Designing a minibinder against a UPF0102 protein

The starting design is a 79-residue minibinder that lays two helices against its target, the UPF0102 protein SAMN02745206_00389 from Syntrophobacteraceae.

Target: MIKFPSGALTMAPRPLESDEDFNLPGRRGRMADDRKKTGRESEAAAEDYLRRQGLRVLDRNVRCALGELDLVAQDGQQVVFVEVRSHRSRRWGRAQESVTFAKRKKIVQLALWYLKSRSLQGVSVRFDVVVVHWNEGRPDVSWIPNAFDADGAV

Starting binder: HWRIRRVRRLMRIVDRITDRILAGFVRRYEELMRRKRELGEGSDEVDRQLERLGESYSTAVNIYLAIMRFLERLLARLQ

The predicted pose of the binder on its target:
Amino acid sequence: MIKFPSGALTMAPRPLESDEDFNLPGRRGRMADDRKKTGRESEAAAEDYLRRQGLRVLDRNVRCALGELDLVAQDGQQVVFVEVRSHRSRRWGRAQESVTFAKRKKIVQLALWYLKSRSLQGVSVRFDVVVVHWNEGRPDVSWIPNAFDADGAV
Amino acid sequence: HWRIRRVRRLMRIVDRITDRILAGFVRRYEELMRRKRELGEGSDEVDRQLERLGESYSTAVNIYLAIMRFLERLLARLQ
Repeated sequence: MIKFPSGALTMAPRPLESDEDFNLPGRRGRMADDRKKTGRESEAAAEDYLRRQGLRVLDRNVRCALGELDLVAQDGQQVVFVEVRSHRSRRWGRAQESVTFAKRKKIVQLALWYLKSRSLQGVSVRFDVVVVHWNEGRPDVSWIPNAFDADGAV
Repeated sequence: HWRIRRVRRLMRIVDRITDRILAGFVRRYEELMRRKRELGEGSDEVDRQLERLGESYSTAVNIYLAIMRFLERLLARLQ
């Protein structure tokens, strides 16, 4: 059975209000292309940052029946599931940098899928968030280790 | 304490059962993806089966996590 790290399974629940990213695939046009390009650039910046912090990146954009994991990395013996968020310099029209409760639950489900599909059992896991702020084409990366636990609580 | 041991035993049983169920979902997903590659894009039936699989998997995981959360809280009260 897939197991979560012993210390990460119990935390005080702290659900965040969700304005879940309502990313509707099929929204046509250049705005969809720009979002995909920005997302890929933000994931690359996050990946580079995490490597500089000593993490080994295991996988990117892992897809399954439920959706996609942004980054999977290894920090020593821990498998780290990383959600990448990005913010542009414009303040309005963007979601807050927090990951919604619904999205955190989805990430936990995807993590279990990943672990089972790679036959990784009994490993210690954690869930990190990386926020990329784009200031005039330069990425400013904020890393939030242990951003939520296996129950999706902060 | 014997109640603590019973709860831990139950947690192991739930883990074992869930592991077998999730492995089944992973195998079914791989089978459906193989069929989709063989049939090409636009296989509506395979896509519907993939969607149903995702919903069933999500339900199974949510039930597992709810049971384990309850059992962990019970275990904490006994200690």

From the binder's first helix, Asp19 forms a salt bridge with target Lys116, while Val26 and Tyr29 lean on target Trp113. From the second, Tyr57 meets target Leu66, Gln109 and Trp113, and Ser58 and Asn62 hydrogen-bond to that same glutamine. Every structure and binding effect here is computed, not measured.

1. What happens if glycine 54 and tyrosine 57, in the second helix, both change to tryptophan? Predicted affinity decreases. Trp54 rests on target Ala65, Leu66 and Trp113, where glycine made little contact, but Trp57 lacks the tyrosine's hydrogen bonds to the target backbone. The binder shifts, perhaps to fit the added bulk, and its Tyr29 leaves target Cys64.

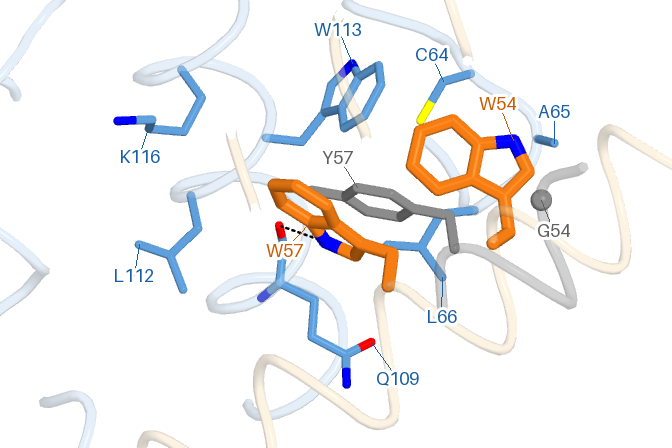
Glycine 54 and tyrosine 57 to tryptophan, with old side chains gray, new ones orange, and target residues including Leu66 and Trp113 blue. Dashes in these pictures mark polar contacts in a single prediction; the description keeps to bonds found in a majority of the models.

2. How does valine 26 to aspartate fare in the first helix? The mutant matches the parent in silico. Nonpolar contact with target Trp113 and Ser117 gives way to a hydrogen bond with Trp113. As the binder resettles, its Asp15 pairs with target Lys116 but its Tyr57 loses its bonds to the target backbone, so gains and losses may cancel.

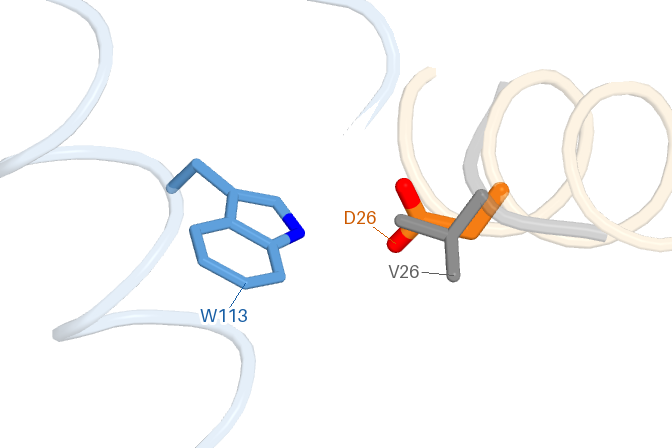
Valine 26 to aspartate beside target Trp113, with the parent overlaid on the new pose.

3. What about its neighbor, phenylalanine 25 to tryptophan? This is computed to be strongly unfavorable. The phenylalanine only grazes target Trp113, and the mutant cannot be placed reliably on the target. So slight a contact does not explain the loss.

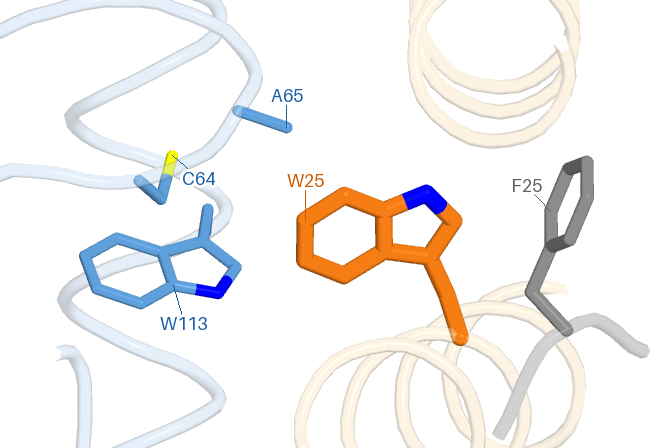
Phenylalanine 25 to tryptophan, with target Cys64, Ala65 and Trp113.

4. What does tyrosine 29 to glutamine do, a turn along the helix? It underperforms in silico. The ring lies against target Cys64, Ala65 and Trp113, whereas with glutamine the binder's placement is uncertain. A flexible polar chain probably cannot replace that broad, flat surface.

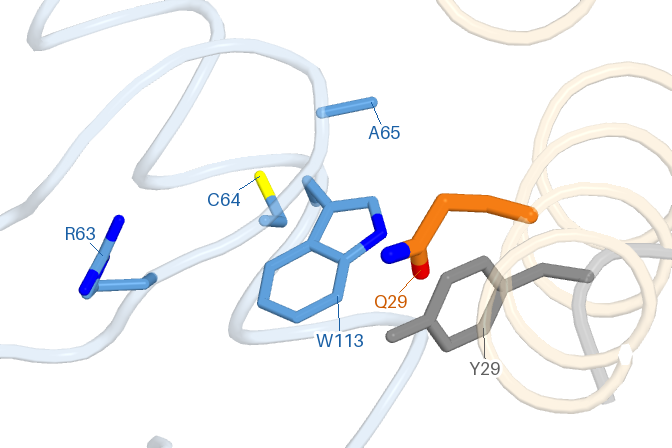
Tyrosine 29 to glutamine, with target Arg63, Cys64, Ala65 and Trp113.

5. Suppose each helix takes a mutation, aspartate 15 to tyrosine and serine 58 to asparagine? Predicted affinity decreases sharply. In the parent, Asp15 touches target Met1 and Ser58 hydrogen-bonds to target Gln109; the mutant finds no dependable fit. Either mutation, or both, could be responsible.

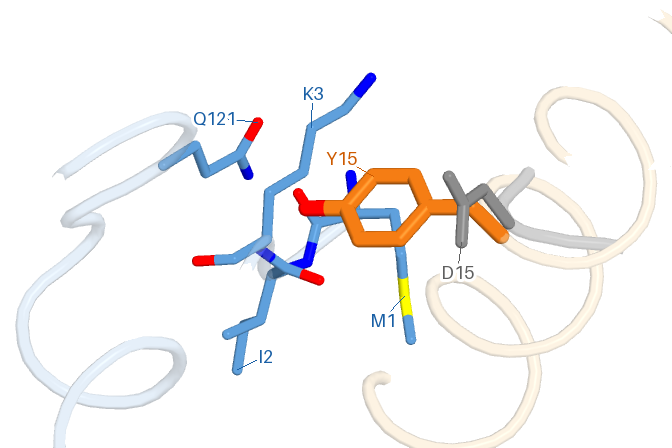
Aspartate 15 to tyrosine, overlaid on the parent's pose, with target Met1, Ile2, Lys3 and Gln121.

6. And tyrosine 57 to tryptophan by itself? The mutant underperforms badly in silico. Tyrosine both packs and hydrogen-bonds to the backbone of target Gln109 and Trp113, while tryptophan leaves the complex ill defined, perhaps because its double ring fits poorly. The milder loss in the first mutant suggests that binder Trp54 partly compensates there.

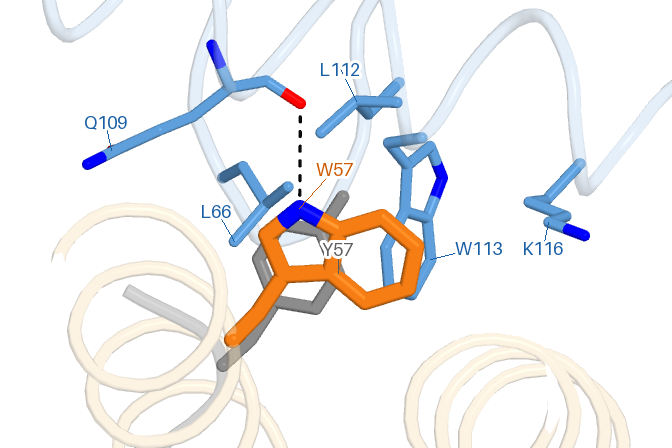
Tyrosine 57 to tryptophan, with target Leu66, Gln109 and Trp113.

7. What follows from asparagine 62 to aspartate with leucine 65 to methionine, in the second helix? Predicted affinity increases, and this mutant becomes the parent. Asp62 keeps the hydrogen bond to target Gln109, and its negative charge adds a salt bridge to target Lys105. Met65 gives up leucine's contact with target Phe4 and just brushes Ala150. The salt bridge is a plausible cause, but neither mutation is tested alone.

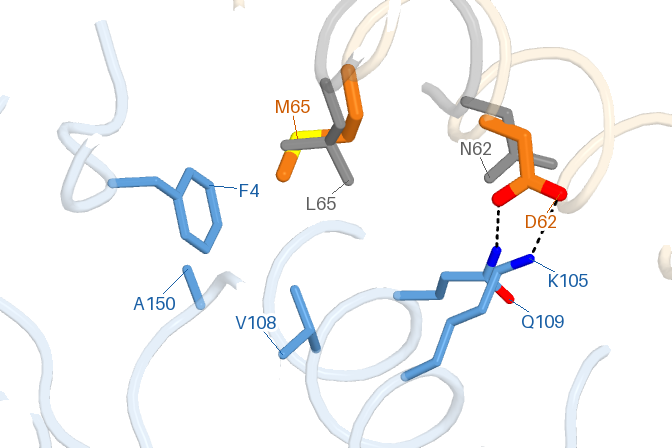
Asparagine 62 to aspartate and leucine 65 to methionine, with target Phe4, Lys105, Gln109 and Ala150.

8. How does tyrosine 57 to methionine compare? It outperforms the parent in silico and is carried forward. The hydrogen bonds to the target backbone go, but methionine keeps contact with target Leu66 and Trp113 and reaches Cys64. The binder shifts, bringing its Asp15 to target Lys116 and its Tyr64 to target Leu112. A flexible nonpolar chain may follow this surface better than a ring.

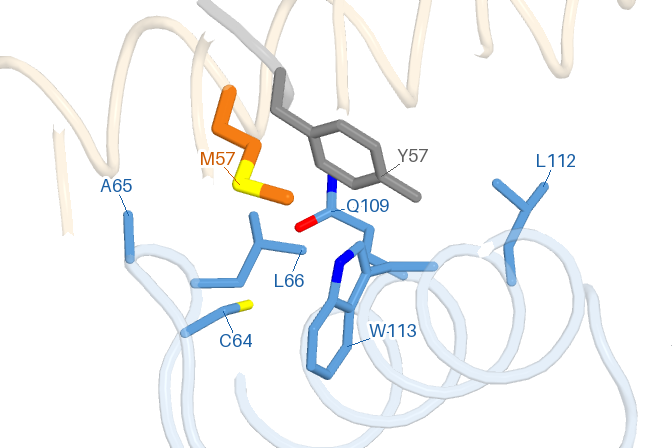
Tyrosine 57 to methionine, with target Cys64, Leu66 and Trp113.

9. What of the same exchange in the first helix, tyrosine 29 to methionine? It is computed to be highly unfavorable. The parent's ring covers target Cys64 and Ala65, and without it no trustworthy arrangement emerges. Nonpolar character alone seems insufficient here.

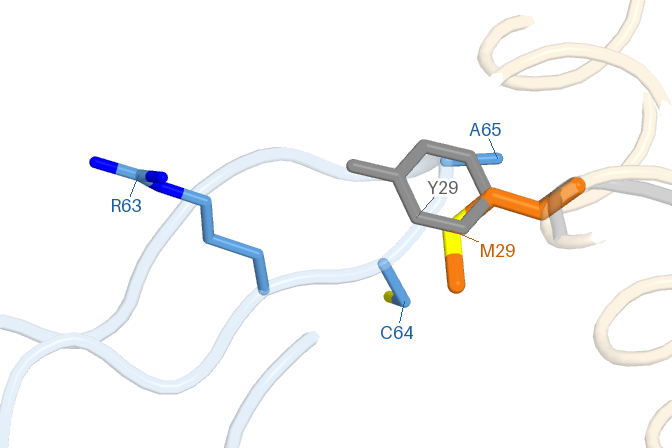
Tyrosine 29 to methionine, overlaid on the parent's pose, with target Arg63, Cys64 and Ala65.

10. Where does methionine 57 to leucine lead? Predicted affinity decreases steeply. Methionine spans target Cys64, Leu66 and Trp113, but leucine, in a shifted complex, retains only Leu66. Its shorter, branched chain probably lacks the reach.

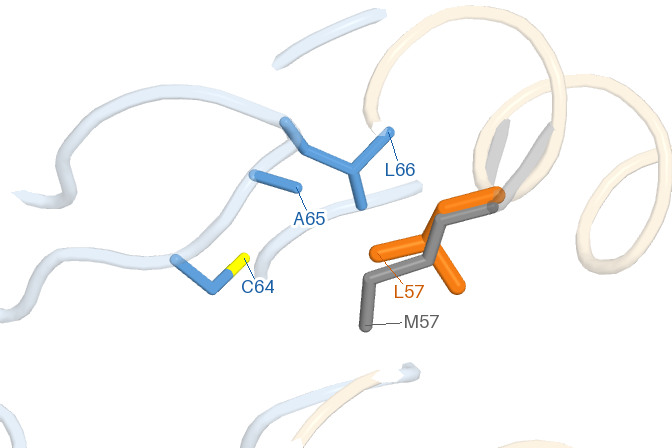
Methionine 57 to leucine beside target Cys64, Ala65 and Leu66, with the parent overlaid on the new pose.

11. What does valine 26 to aspartate do in the present parent? Now it is computed to be favorable, and it is kept. Aspartate rests on target Trp113 as valine does and adds a hydrogen bond, presumably to the ring NH, while binder Met57 gains target Ala65. The same mutation is neutral in the starting design, so its value appears to depend on the intervening changes at 57, 62 and 65.

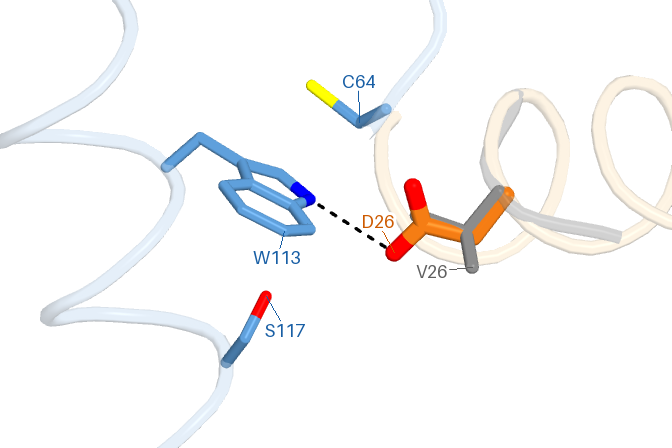
Valine 26 to aspartate beside target Cys64, Trp113 and Ser117, with the parent overlaid on the new pose.

12. What if glutamate 30 to tyrosine, in the first helix, accompanies glutamate 41 to aspartate, in the loop? Predicted affinity holds about steady, and the parent stays. Position 30 trades a faint contact with target Arg14 for faint ones with Pro15 and Leu16, and position 41 skims target Pro25 instead of Arg28. Both seem peripheral.

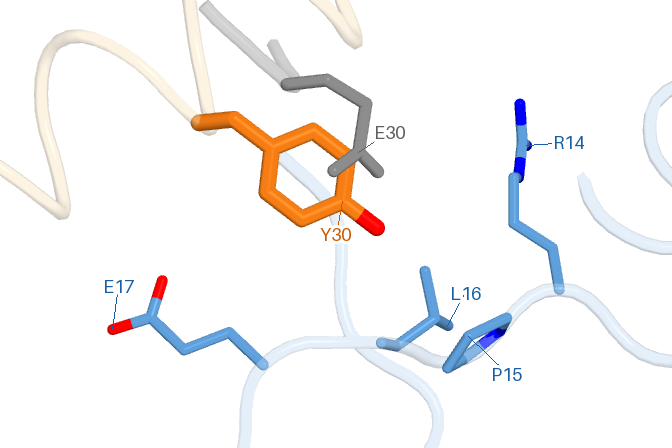
Glutamate 30 to tyrosine, with target Arg14, Pro15 and Leu16.

13. And glutamate 41 to aspartate alone? It is computed to be neutral and is not kept. The shorter acid loses a glancing touch on target Arg28, and a new contact between binder Met68 and target Met1 brings no evident benefit.

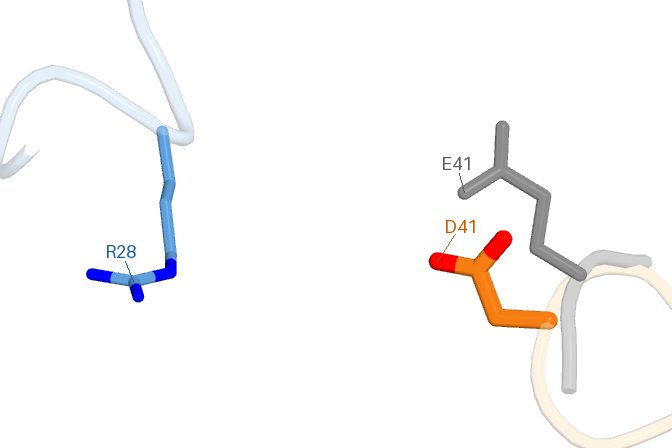
Glutamate 41 to aspartate, with target Arg28.

14. How about glutamate 30 to tryptophan? The mutant runs level in silico, so the parent stands. The large ring merely skirts target Arg63 in place of Arg14. The binder shifts and its Arg69 forms a salt bridge with target Asp151, apparently to little net effect.

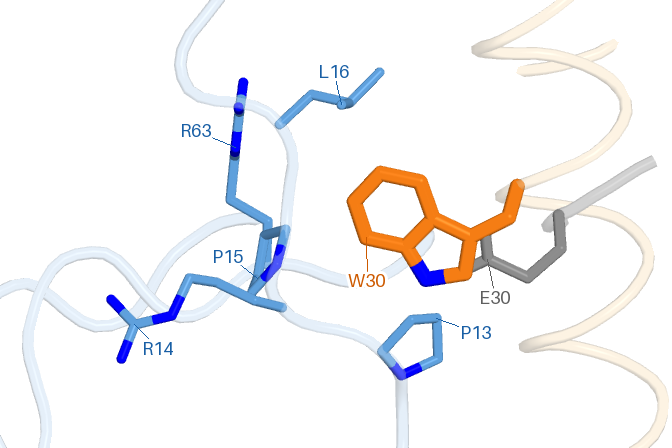
Glutamate 30 to tryptophan, with target Arg14, Pro15 and Arg63.

15. What comes of tyrosine 64 to glutamate, in the binder's second helix? Predicted affinity is essentially unchanged, and the tyrosine stays. Its ring lies on target Leu112 and Lys116, whereas glutamate scarcely reaches Leu112. A visible contact, it seems, can be dispensable.

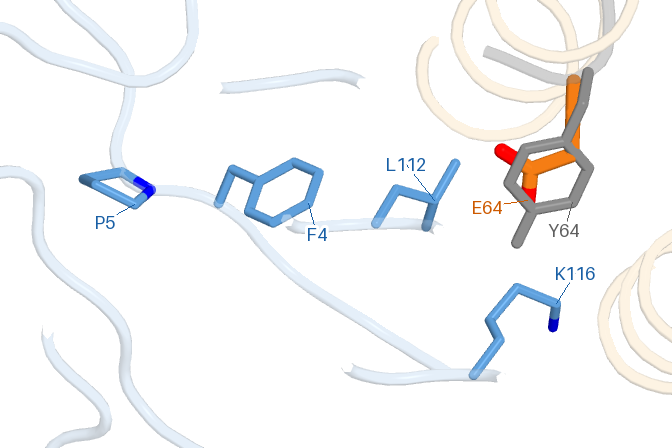
Tyrosine 64 to glutamate, with target Leu112 and Lys116.

16. How does the design respond to tyrosine 29 to isoleucine? It underperforms by a wide margin in silico. Tyrosine covers target Arg63, Cys64 and Ala65, but isoleucine reaches only Ala65. The binder moves, its Leu53 and Met57 both leave that alanine, and Met57 also loses target Cys64, suggesting that the ring helps seat its neighbors.

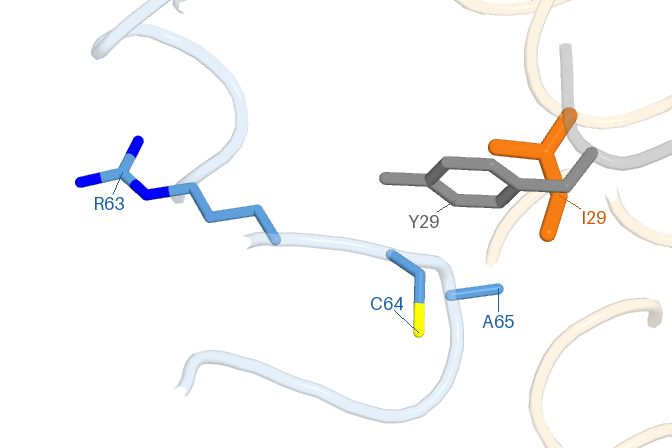
Tyrosine 29 to isoleucine, with target Arg63, Cys64 and Ala65.

17. And tyrosine 29 to phenylalanine? This is computed to be about neutral, leaving the parent in place. Despite a shift, phenylalanine covers the same target stretch, Arg63 to Ala65. Set beside glutamine, methionine and isoleucine, it implies that the aromatic ring matters and the hydroxyl adds little.

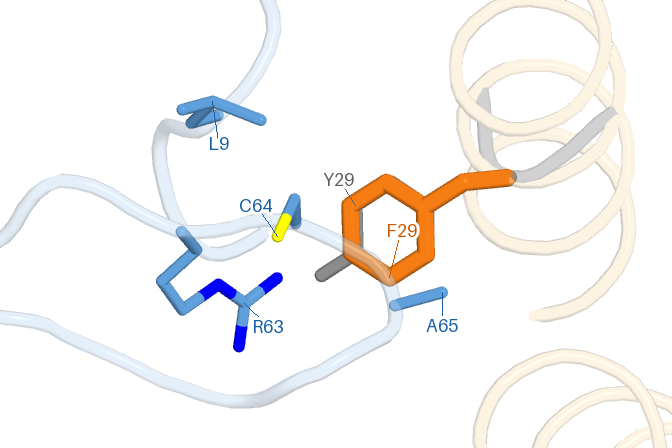
Tyrosine 29 to phenylalanine beside target Arg63, Cys64 and Ala65, with the parent overlaid on the new pose.

18. What does glutamate 30 to phenylalanine bring? Predicted affinity hardly moves, and the parent is retained. The light touch on target Arg14 disappears and the ring finds no lasting partner, though binder Arg69 again pairs with target Asp151. An aromatic side chain probably offers little without a surface to lie on.

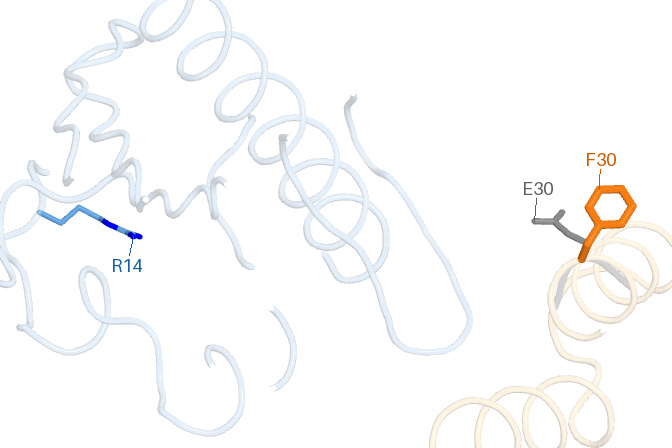
Glutamate 30 to phenylalanine, with target Arg14.

The best design is mutant 11, which carries valine 26 to aspartate, tyrosine 57 to methionine, asparagine 62 to aspartate and leucine 65 to methionine. It far outperforms the starting design in silico, and its interface is predicted with confidence.

Final binder: HWRIRRVRRLMRIVDRITDRILAGFDRRYEELMRRKRELGEGSDEVDRQLERLGESMSTAVDIYMAIMRFLERLLARLQ

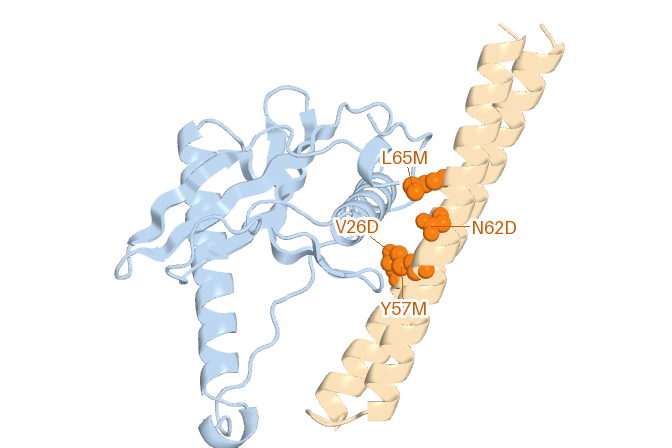
The whole final complex, with the target pale blue, the binder pale orange and the mutated side chains as orange spheres.

What, then, does this target want? Over its Arg63 to Leu66 stretch, the predictions favor an aromatic ring at binder position 29, tyrosine or phenylalanine, and a flexible methionine at 57 that also reaches target Trp113. Along the target helix they favor polar partners: aspartate at 26 for Trp113, once the other mutations are present, and aspartate at 62 for Lys105 and Gln109, tested only alongside methionine at 65. In the modelled complex, binder Ser58 also bonds to target Gln109, and binder Asp15 and Asp19 pair with target Lys116.

The predictions argue against nonaromatic residues at binder position 29, leucine or tryptophan at 57, tryptophan at 25, and tyrosine at 15 combined with asparagine at 58. Positions 30, 41 and 64 tolerate the mutations tried, with no computed gain.